User: My target is a DC-UbP/UBTD2 N-terminal domain-containing protein from Mesangiospermae, possibly just one domain of it, and I have a 79-residue minibinder.

Target: MGCAGSSQNKKADGMGSSLQTSPFSLEENVKKIRKPKPWKHPQPITREQLNQMREEFWDTAPHYGGRREIWDALRAAAESELPFAQAIIDSAGVIVTSADLTTCYDERGGKYDLPKYVLSEPTNLIRDI

Starting design: MSLELQRIPAMIARRERGEKRITQLGEEAMAKTGSEKSKAGIRRQVREILRILQTFKRIALAERRVQIRIDAAEAAAAQ

The two are predicted to dock like this:
């Protein structure tokens, strides 16, 4: 019965106890993810420009750390509808500290930061003709 | 048994649950569209996601094989 702490953790809903919860905790606490809140890019951009920004991010971010298989899973999640994204995140063992997926950790404590522009479209996206 | 070897069964179980869920979501999405082109796209997406999840399993199993050999060598040296 090594899981007594997890049942205690169920009762600890308090905001104060979350201050002591380390992002390195390996408890299975699956948090439901959501899209980022609406946001505005500093200048209007086209879908092609947005796609180029996204591709550049996914090409360069792994050079600054993290595991390749986690980056692949995060990209697949970012490019999927929420039900698929949730299943991918849960399956990969990714620990979500921000429900909009902008900050998360892998099971070994690696931190992954995702900009909003890979997760959703800005409100001032220019529609292509 | 090392802590690494204790984690591997849970990682595999989590991935297998995820594979079932991804497959189910793909079936549900295909049922909502009448287009064979859209269904083909969904099948391709599901296949790609499953391939990603299989990579996690392959890495875990490879690490397990290495750790078993390390543990065996250490046990033999301790005799």
């Amino acid at each position: 019965m090594g899981c007594a702490g997890s049942s205690q953790n169920k009762k600890a809903d308090g905001m104060g106890s979350s201050l002591q919860t380390s992002p390195f905790s390996l408890e299975e606490n699956v948090k439901k993810i959501r899209k980022p809140k609406p946001w505005k890019h500093p200048q209007p951009i086209t879908r092609e420009q947005l796609n180029q920004m996204r591709e550049e991010f996914w090409d360069t971010a792994p050079h600054y750390g993290g595991r390749r298989e986690i980056w692949d899973a995060l990209r697949a999640a970012a490019e999927s509808e929420l039900p698929f994204a949730q299943a991918i995140i849960d399956s990969a063992g990714v620990i979500v500290t921000s429900a909009d997926l902008t900050t998360c950790y892998d099971e070994r404590g690696g931190k992954y930061d995702l900009p909003k522009y890979v997760l959703s479209e800005p409100t001032n996206l220019i529609r292509d003709i | 048994m090392s802590l690494e070897l204790q984690r591997i069964p849970a990682m595999i179980a989590r991935r297998e649950r995820g594979e079932k869920r991804i497959t189910q979501l793909g079936e549900e999405a295909m049922a909502k569209t009448g287009s064979e082109k859209s269904k083909a796209g969904i099948r391709r997406q599901v296949r790609e996601i499953l391939r990603i999840l299989q990579t996690f399993k392959r890495i875990a199993l490879a690490e397990r094989r290495v750790q078993i050999r390390i543990d065996a060598a250490e046990a033999a040296a301790a005799q």

How does the design sit on the target?

Model: It uses two helices. On the first, Ile22 and Leu25 lie against the target's Phe84, while Glu4 and Arg14 form salt bridges with the target's Arg108 and Glu107. On the second, Val46, Ile49, Ile52, Leu53 and Phe56 cover a largely nonpolar target surface that includes Ala73, Phe84, Ile88 and Ser91. All structures and binding effects here are computed, not measured.

User: I'm planning to change the binder's leucine 53 to tyrosine and phenylalanine 56 to histidine. What happens to binding?

Model: Predicted binding stays put, so the starting design remains the running best. Tyr53 keeps the contact with the target's Ser91 and adds a hydrogen bond. His56 hydrogen-bonds to the target's Asp72 but gives up Ile70, Ala73 and Ala92. Polar gains may offset lost packing.

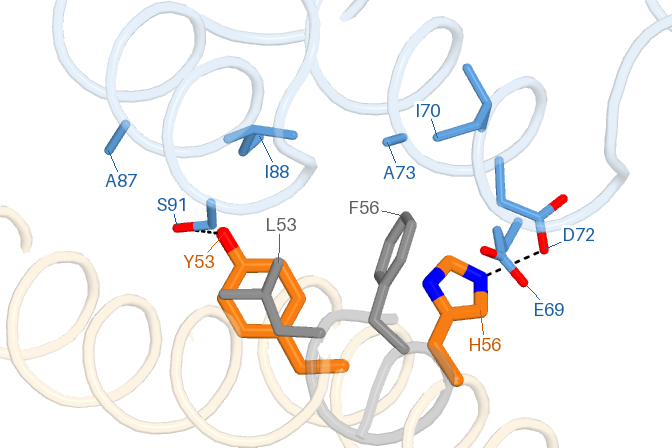
Leucine 53 to tyrosine and phenylalanine 56 to histidine, with old side chains gray, new ones orange, and target residues including Asp72 and Ser91 blue. Here and below, any dashes link polar atoms that lie close in one sampled model; some don't hold up in repeat predictions, and the text doesn't count them.

User: Does isoleucine 52 to tyrosine reduce binding to the target?

Model: Yes, it sharply reduces predicted binding. Ile52 rests on the target's Ala73; tyrosine also hydrogen-bonds to that backbone and reaches Asp72. However, the binder's Arg21, Gln45 and Leu53 lose contacts, suggesting that the bulky ring shifts the wider fit.

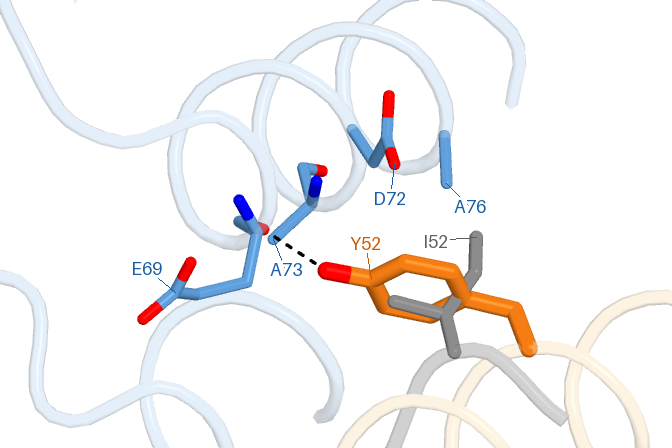
Isoleucine 52 to tyrosine, beside the target's Asp72 and Ala73.

User: Assuming a mutant with glycine 18 to threonine and glycine 26 to arginine were built, would it beat the running best?

Model: Probably not; it is predicted to fall far short. The glycines just graze the target's Ser91 and Phe84, respectively. Larger side chains might crowd the interface, but the mutant cannot be placed reliably, and neither edit can be singled out.

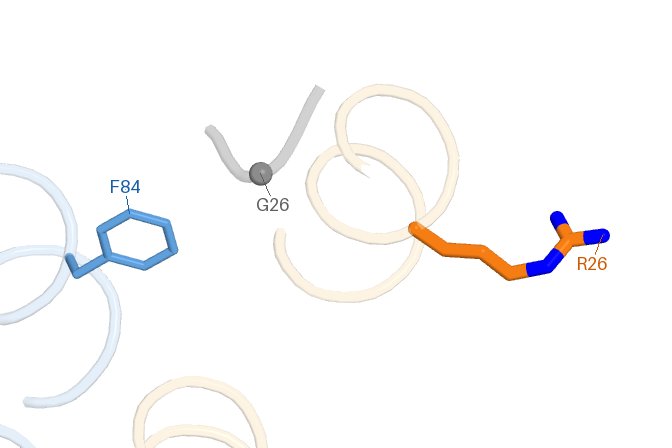
Glycine 26 to arginine near the target's Phe84, with the mutant overlaid on the earlier pose.

User: Would leucine 25 to serine be a step backward?

Model: Yes, modelled binding worsens greatly. Leucine covers the target's Pro83 and Phe84, whereas serine reaches only Phe84. The binder's Gln45 picks up a contact with that ring, but a small polar residue at 25 probably leaves this greasy patch poorly covered.

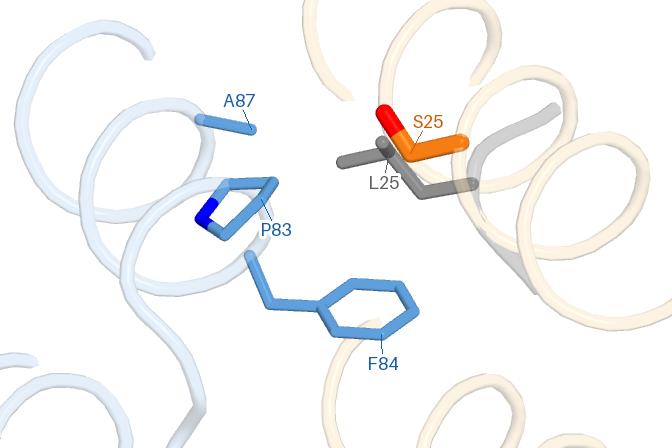
Leucine 25 to serine, with the target's Pro83, Phe84 and Ala87.

User: Is binding enhanced by arginine 15 to glutamine?

Model: Yes, predicted binding is enhanced, and this becomes the running best. Both side chains only brush the target's Ser91, and the binder's Arg14 loses its contact with the target's Gly93, so the contacts don't explain the gain. Removing a positive charge here may help.

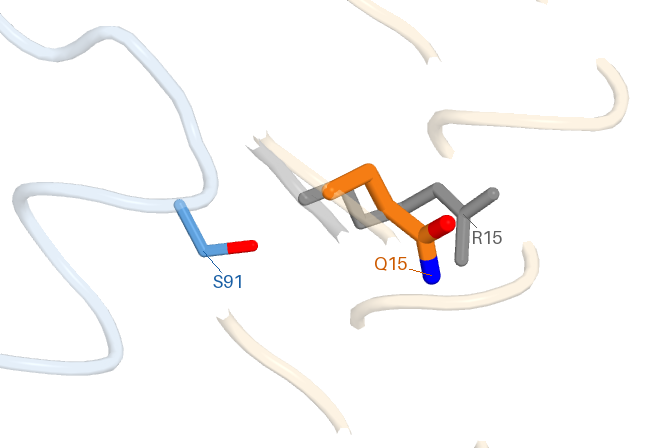
Arginine 15 to glutamine near the target's Ser91, with the old binder overlaid on the new pose.

User: Is the mutant with glutamine 15 to tyrosine and glutamine 45 to histidine a stronger binder?

Model: Yes, it is predicted to be stronger, and both edits enter the running best. Tyr15 settles against the target's Ser91, which glutamine hardly reached. His45 keeps the hydrogen bond to the target's Ser80 and adds packing against Ser80 and Phe84. Either ring, or both, could be helping by covering more surface.

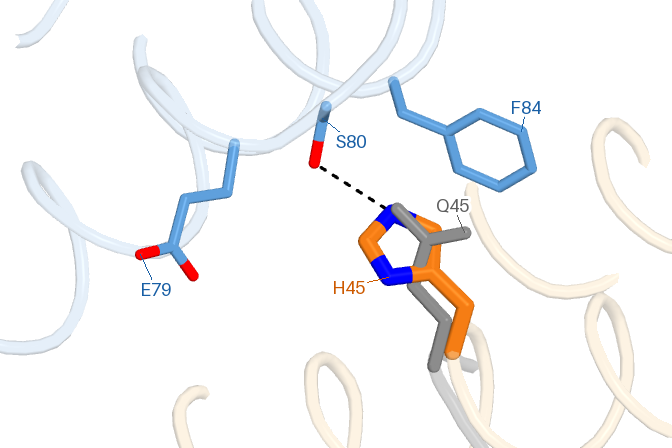
Glutamine 45 to histidine, with the target's Glu79, Ser80 and Phe84.

User: I'm planning to change isoleucine 59 to leucine. What happens to binding?

Model: It is expected to stay put, so Ile59 remains. Both residues lean on the target's Glu69, and their similar size and greasiness probably make them interchangeable here.

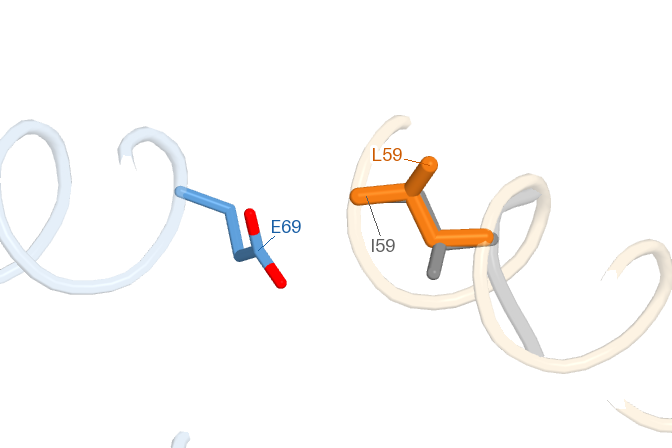
Isoleucine 59 to leucine, beside the target's Glu69.

User: Does lysine 37 to arginine reduce binding?

Model: No, predicted binding holds, and the running best is unchanged. The edit preserves the positive charge, and neither side chain makes a lasting contact with the target.

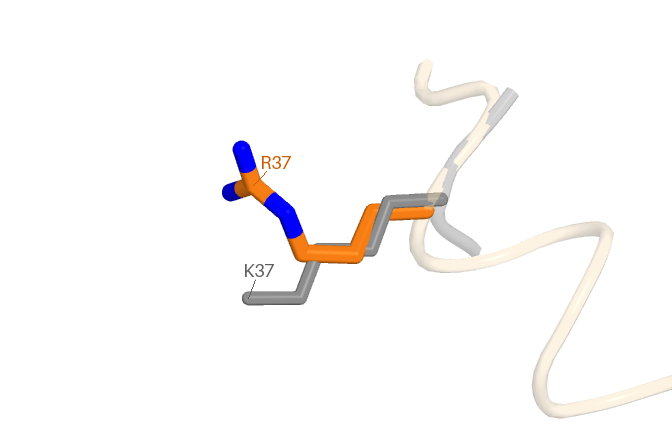
Lysine 37 to arginine, with no target residue close enough to draw.

User: If the valine 66 to glutamate mutant were built, would it beat the running best?

Model: Probably not; they are predicted to be even, so Val66 stays. Neither residue engages the target steadily from this spot on the second helix, which may be why the added charge matters little.

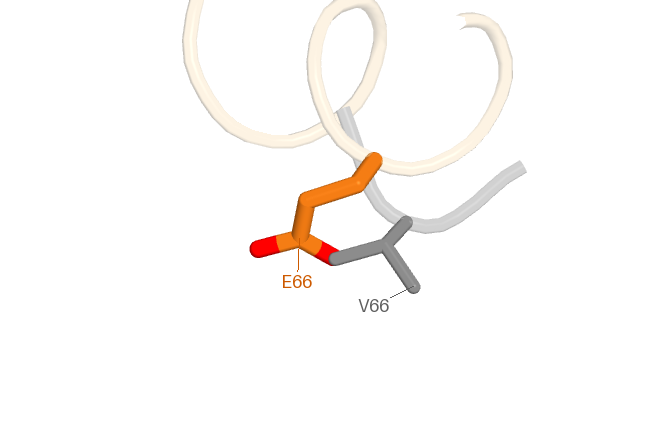
Valine 66 to glutamate, with no target residue within drawing range.

User: Would leucine 25 to phenylalanine be a step backward?

Model: Yes, computed binding worsens. The ring keeps the target's Pro83 and Phe84 and adds Ala87, but the binder's His45 loses its packing against the target's Ser80. Together with the serine result, this suggests that the site needs a nonpolar side chain of about leucine's size and shape.

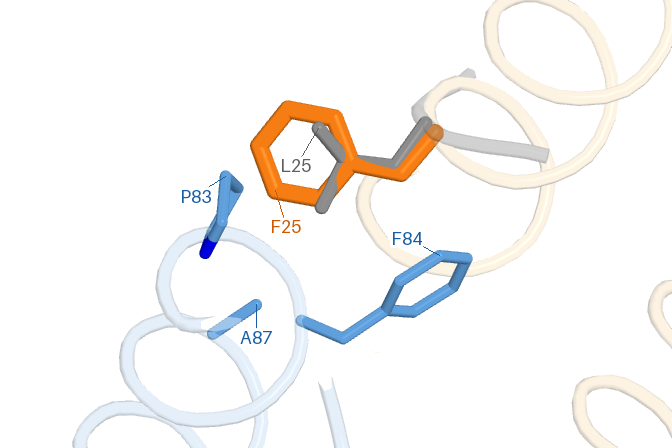
Leucine 25 to phenylalanine, with the target's Pro83, Phe84 and Ala87.

User: Is binding enhanced by isoleucine 22 to proline?

Model: No, it is predicted to be greatly diminished. Ile22 sits against the target's Ala87, while the mutant has no dependable placement. Proline lacks the backbone hydrogen that helical bonding needs, so it may distort the first helix.

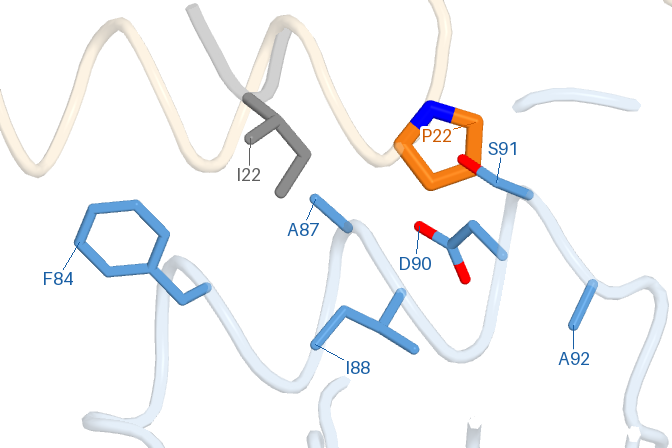
Isoleucine 22 to proline near the target's Phe84, Ala87 and Ser91, with the mutant overlaid on the earlier pose.

User: Is the tyrosine 15 to lysine mutant a stronger binder?

Model: No, it is modelled as much weaker. Lysine only skims the target's Ser91, where tyrosine lay snugly, and new contacts from the binder's Glu4, Arg14 and Arg21 don't compensate. Since arginine also trailed glutamine here, positive charge may be a liability on top of the lost packing.

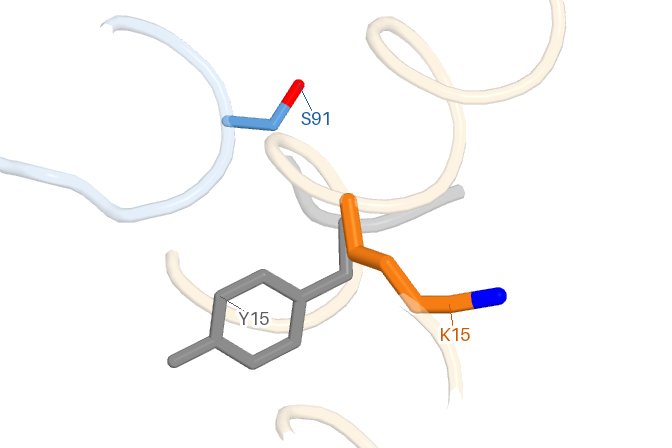
Tyrosine 15 to lysine, beside the target's Ser91.

User: I'm planning to change arginine 7 to phenylalanine and threonine 23 to valine. What happens?

Model: Predicted binding stays put, and neither edit is kept. Neither position holds a steady target contact before or after, so the added nonpolar surface apparently goes unused.

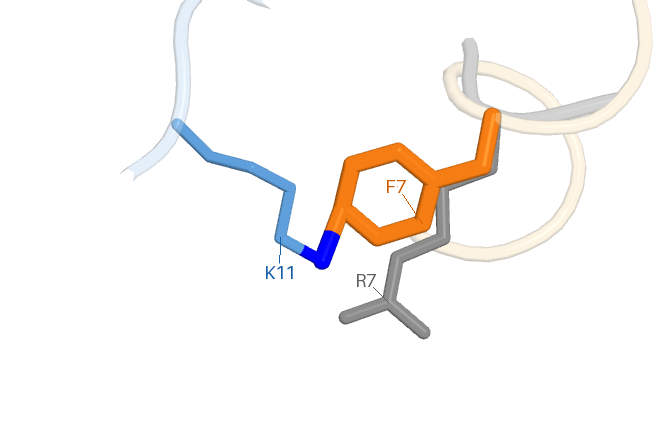
Arginine 7 to phenylalanine near the target's Lys11, with the old binder overlaid on the new pose.

User: Does glycine 26 to methionine reduce binding?

Model: No, modelled binding holds, and Gly26 stays. Like glycine, methionine only grazes the target's Phe84. A long side chain apparently fits, though that doesn't settle whether Arg26 or Thr18 caused the binder's earlier loss.

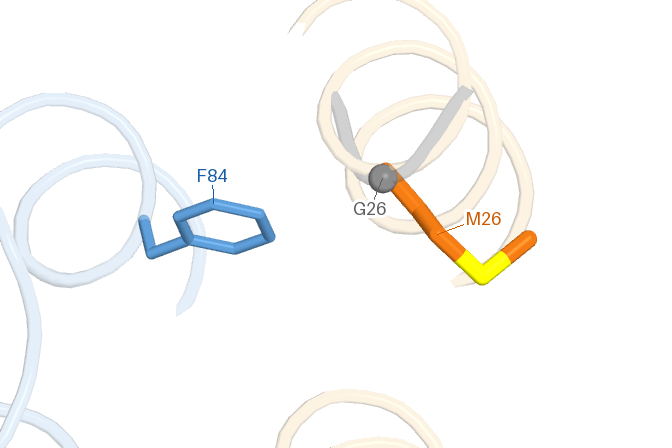
Glycine 26 to methionine, beside the target's Phe84.

User: Assuming the methionine 11 to histidine mutant were built, would it beat the running best?

Model: Probably not; the prediction is a tie, so Met11 remains. Both side chains lie at the fringe of the target's Glu107, seemingly too lightly engaged for their chemistry to matter.

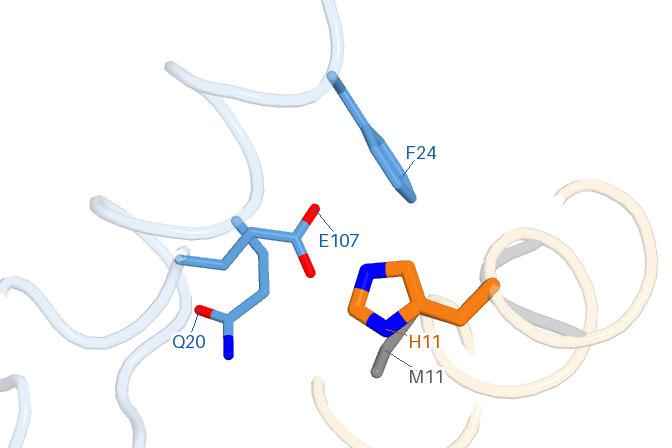
Methionine 11 to histidine near the target's Gln20, Phe24 and Glu107, with the old binder overlaid on the new pose.

User: Would arginine 7 to phenylalanine with glutamate 19 to lysine be a step backward?

Model: Yes, predicted binding worsens. Neither position touches the target consistently, before or after, so contacts offer no explanation. Phe7 was tolerated alongside Val23 in the binder, which casts suspicion on the charge reversal at 19 without isolating it.

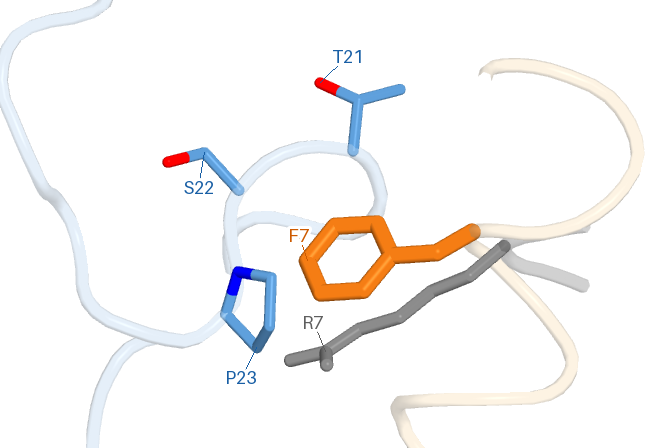
Arginine 7 to phenylalanine near the target's Thr21, Ser22 and Pro23, with the old binder overlaid on the new pose.

User: Is binding enhanced by arginine 14 to aspartate?

Model: No, computed binding is diminished. Arginine forms a salt bridge with the target's Glu107, lies against its Ser91 and hydrogen-bonds to that serine's backbone. Aspartate retains only a faint touch on Ser91. It is probably too short, and its charge cannot pair with glutamate.

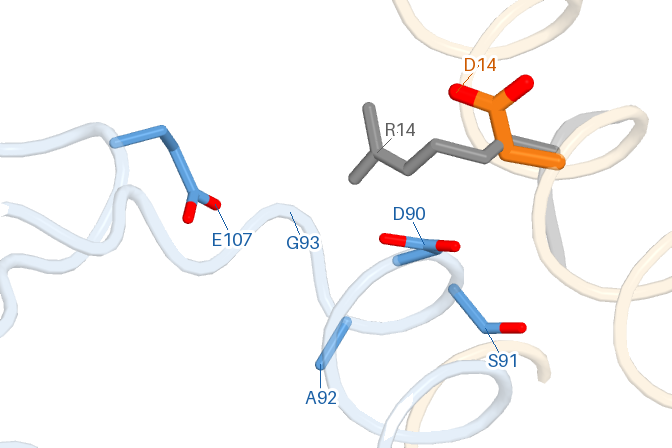
Arginine 14 to aspartate, with target residues including Asp90, Ser91 and Glu107.

User: Is the mutant with histidine 45 to lysine and alanine 62 to arginine a stronger binder?

Model: No, it is expected to bind about as well, and neither edit is kept. Lys45 trades histidine's contacts with the target's Ser80 and Phe84 for a hydrogen bond to the backbone of its Glu79. Binder position 62 has no stable contact either way. The new bond may make up for those losses.

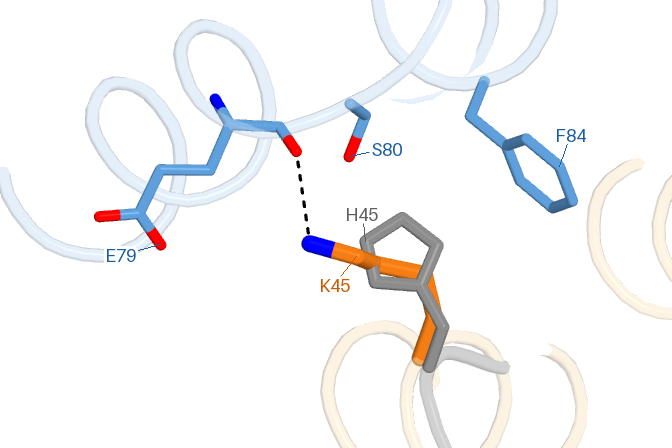
Histidine 45 to lysine, with the target's Glu79, Ser80 and Phe84.

User: I'm planning to change arginine 21 to tryptophan. What happens to binding?

Model: It stays put in the prediction, so Arg21 remains. Arginine scarcely meets the target's Ala87, whereas tryptophan spreads over Gln86, Ala87 and Asp90. The binder's Glu63 also gains a salt bridge with the target's Arg67. Why these extra contacts bring no benefit is unclear.

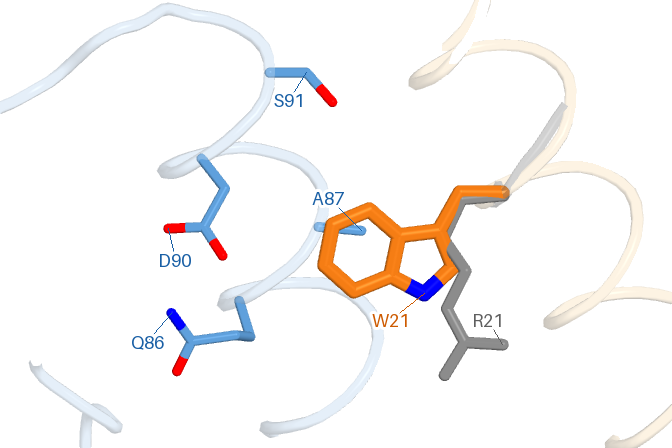
Arginine 21 to tryptophan near the target's Gln86, Ala87 and Asp90, with the old binder overlaid on the new pose.

User: Which design comes out best overall?

Model: The one carrying arginine 15 to tyrosine and glutamine 45 to histidine. It is predicted to bind far better than the start, with a confidently modelled interface.

Final design: MSLELQRIPAMIARYERGEKRITQLGEEAMAKTGSEKSKAGIRRHVREILRILQTFKRIALAERRVQIRIDAAEAAAAQ

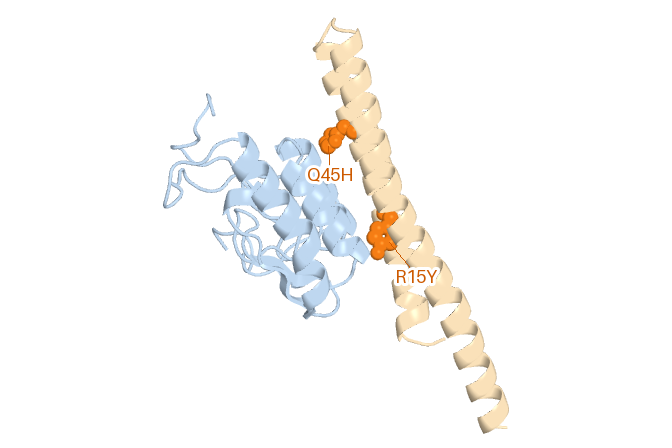
The whole final complex, with the target pale blue, the binder pale orange, and the changed side chains, Tyr15 and His45, as orange spheres.

User: What does this target want from a binder?

Model: The predictions favor a closely fitted nonpolar face on two intact helices. The binder's Ile22, Leu25, Val46 and Ile49 cover the target's Pro83, Phe84, Ala87 and Ile88. The binder's Ile52, Leu53, Phe56 and Ile59 extend that face across the target's Glu69, Ala73 and Ser91.

Around it, they favor arginine at binder position 14 to pair with the target's Glu107, and an uncharged residue at 15. The best combination has Tyr15 against the target's Ser91 and His45 against the target's Ser80 and Phe84, although lysine at 45 also appears acceptable. The binder's Glu63 adds a salt bridge to the target's Arg108.

They disfavor aspartate at binder position 14, positive charge at 15, proline at 22, serine or phenylalanine at 25, and tyrosine at 52, as well as Thr18 paired with Arg26 and Phe7 paired with Lys19. Extra contacts from a larger side chain do not guarantee better predicted binding, especially when other residues lose theirs.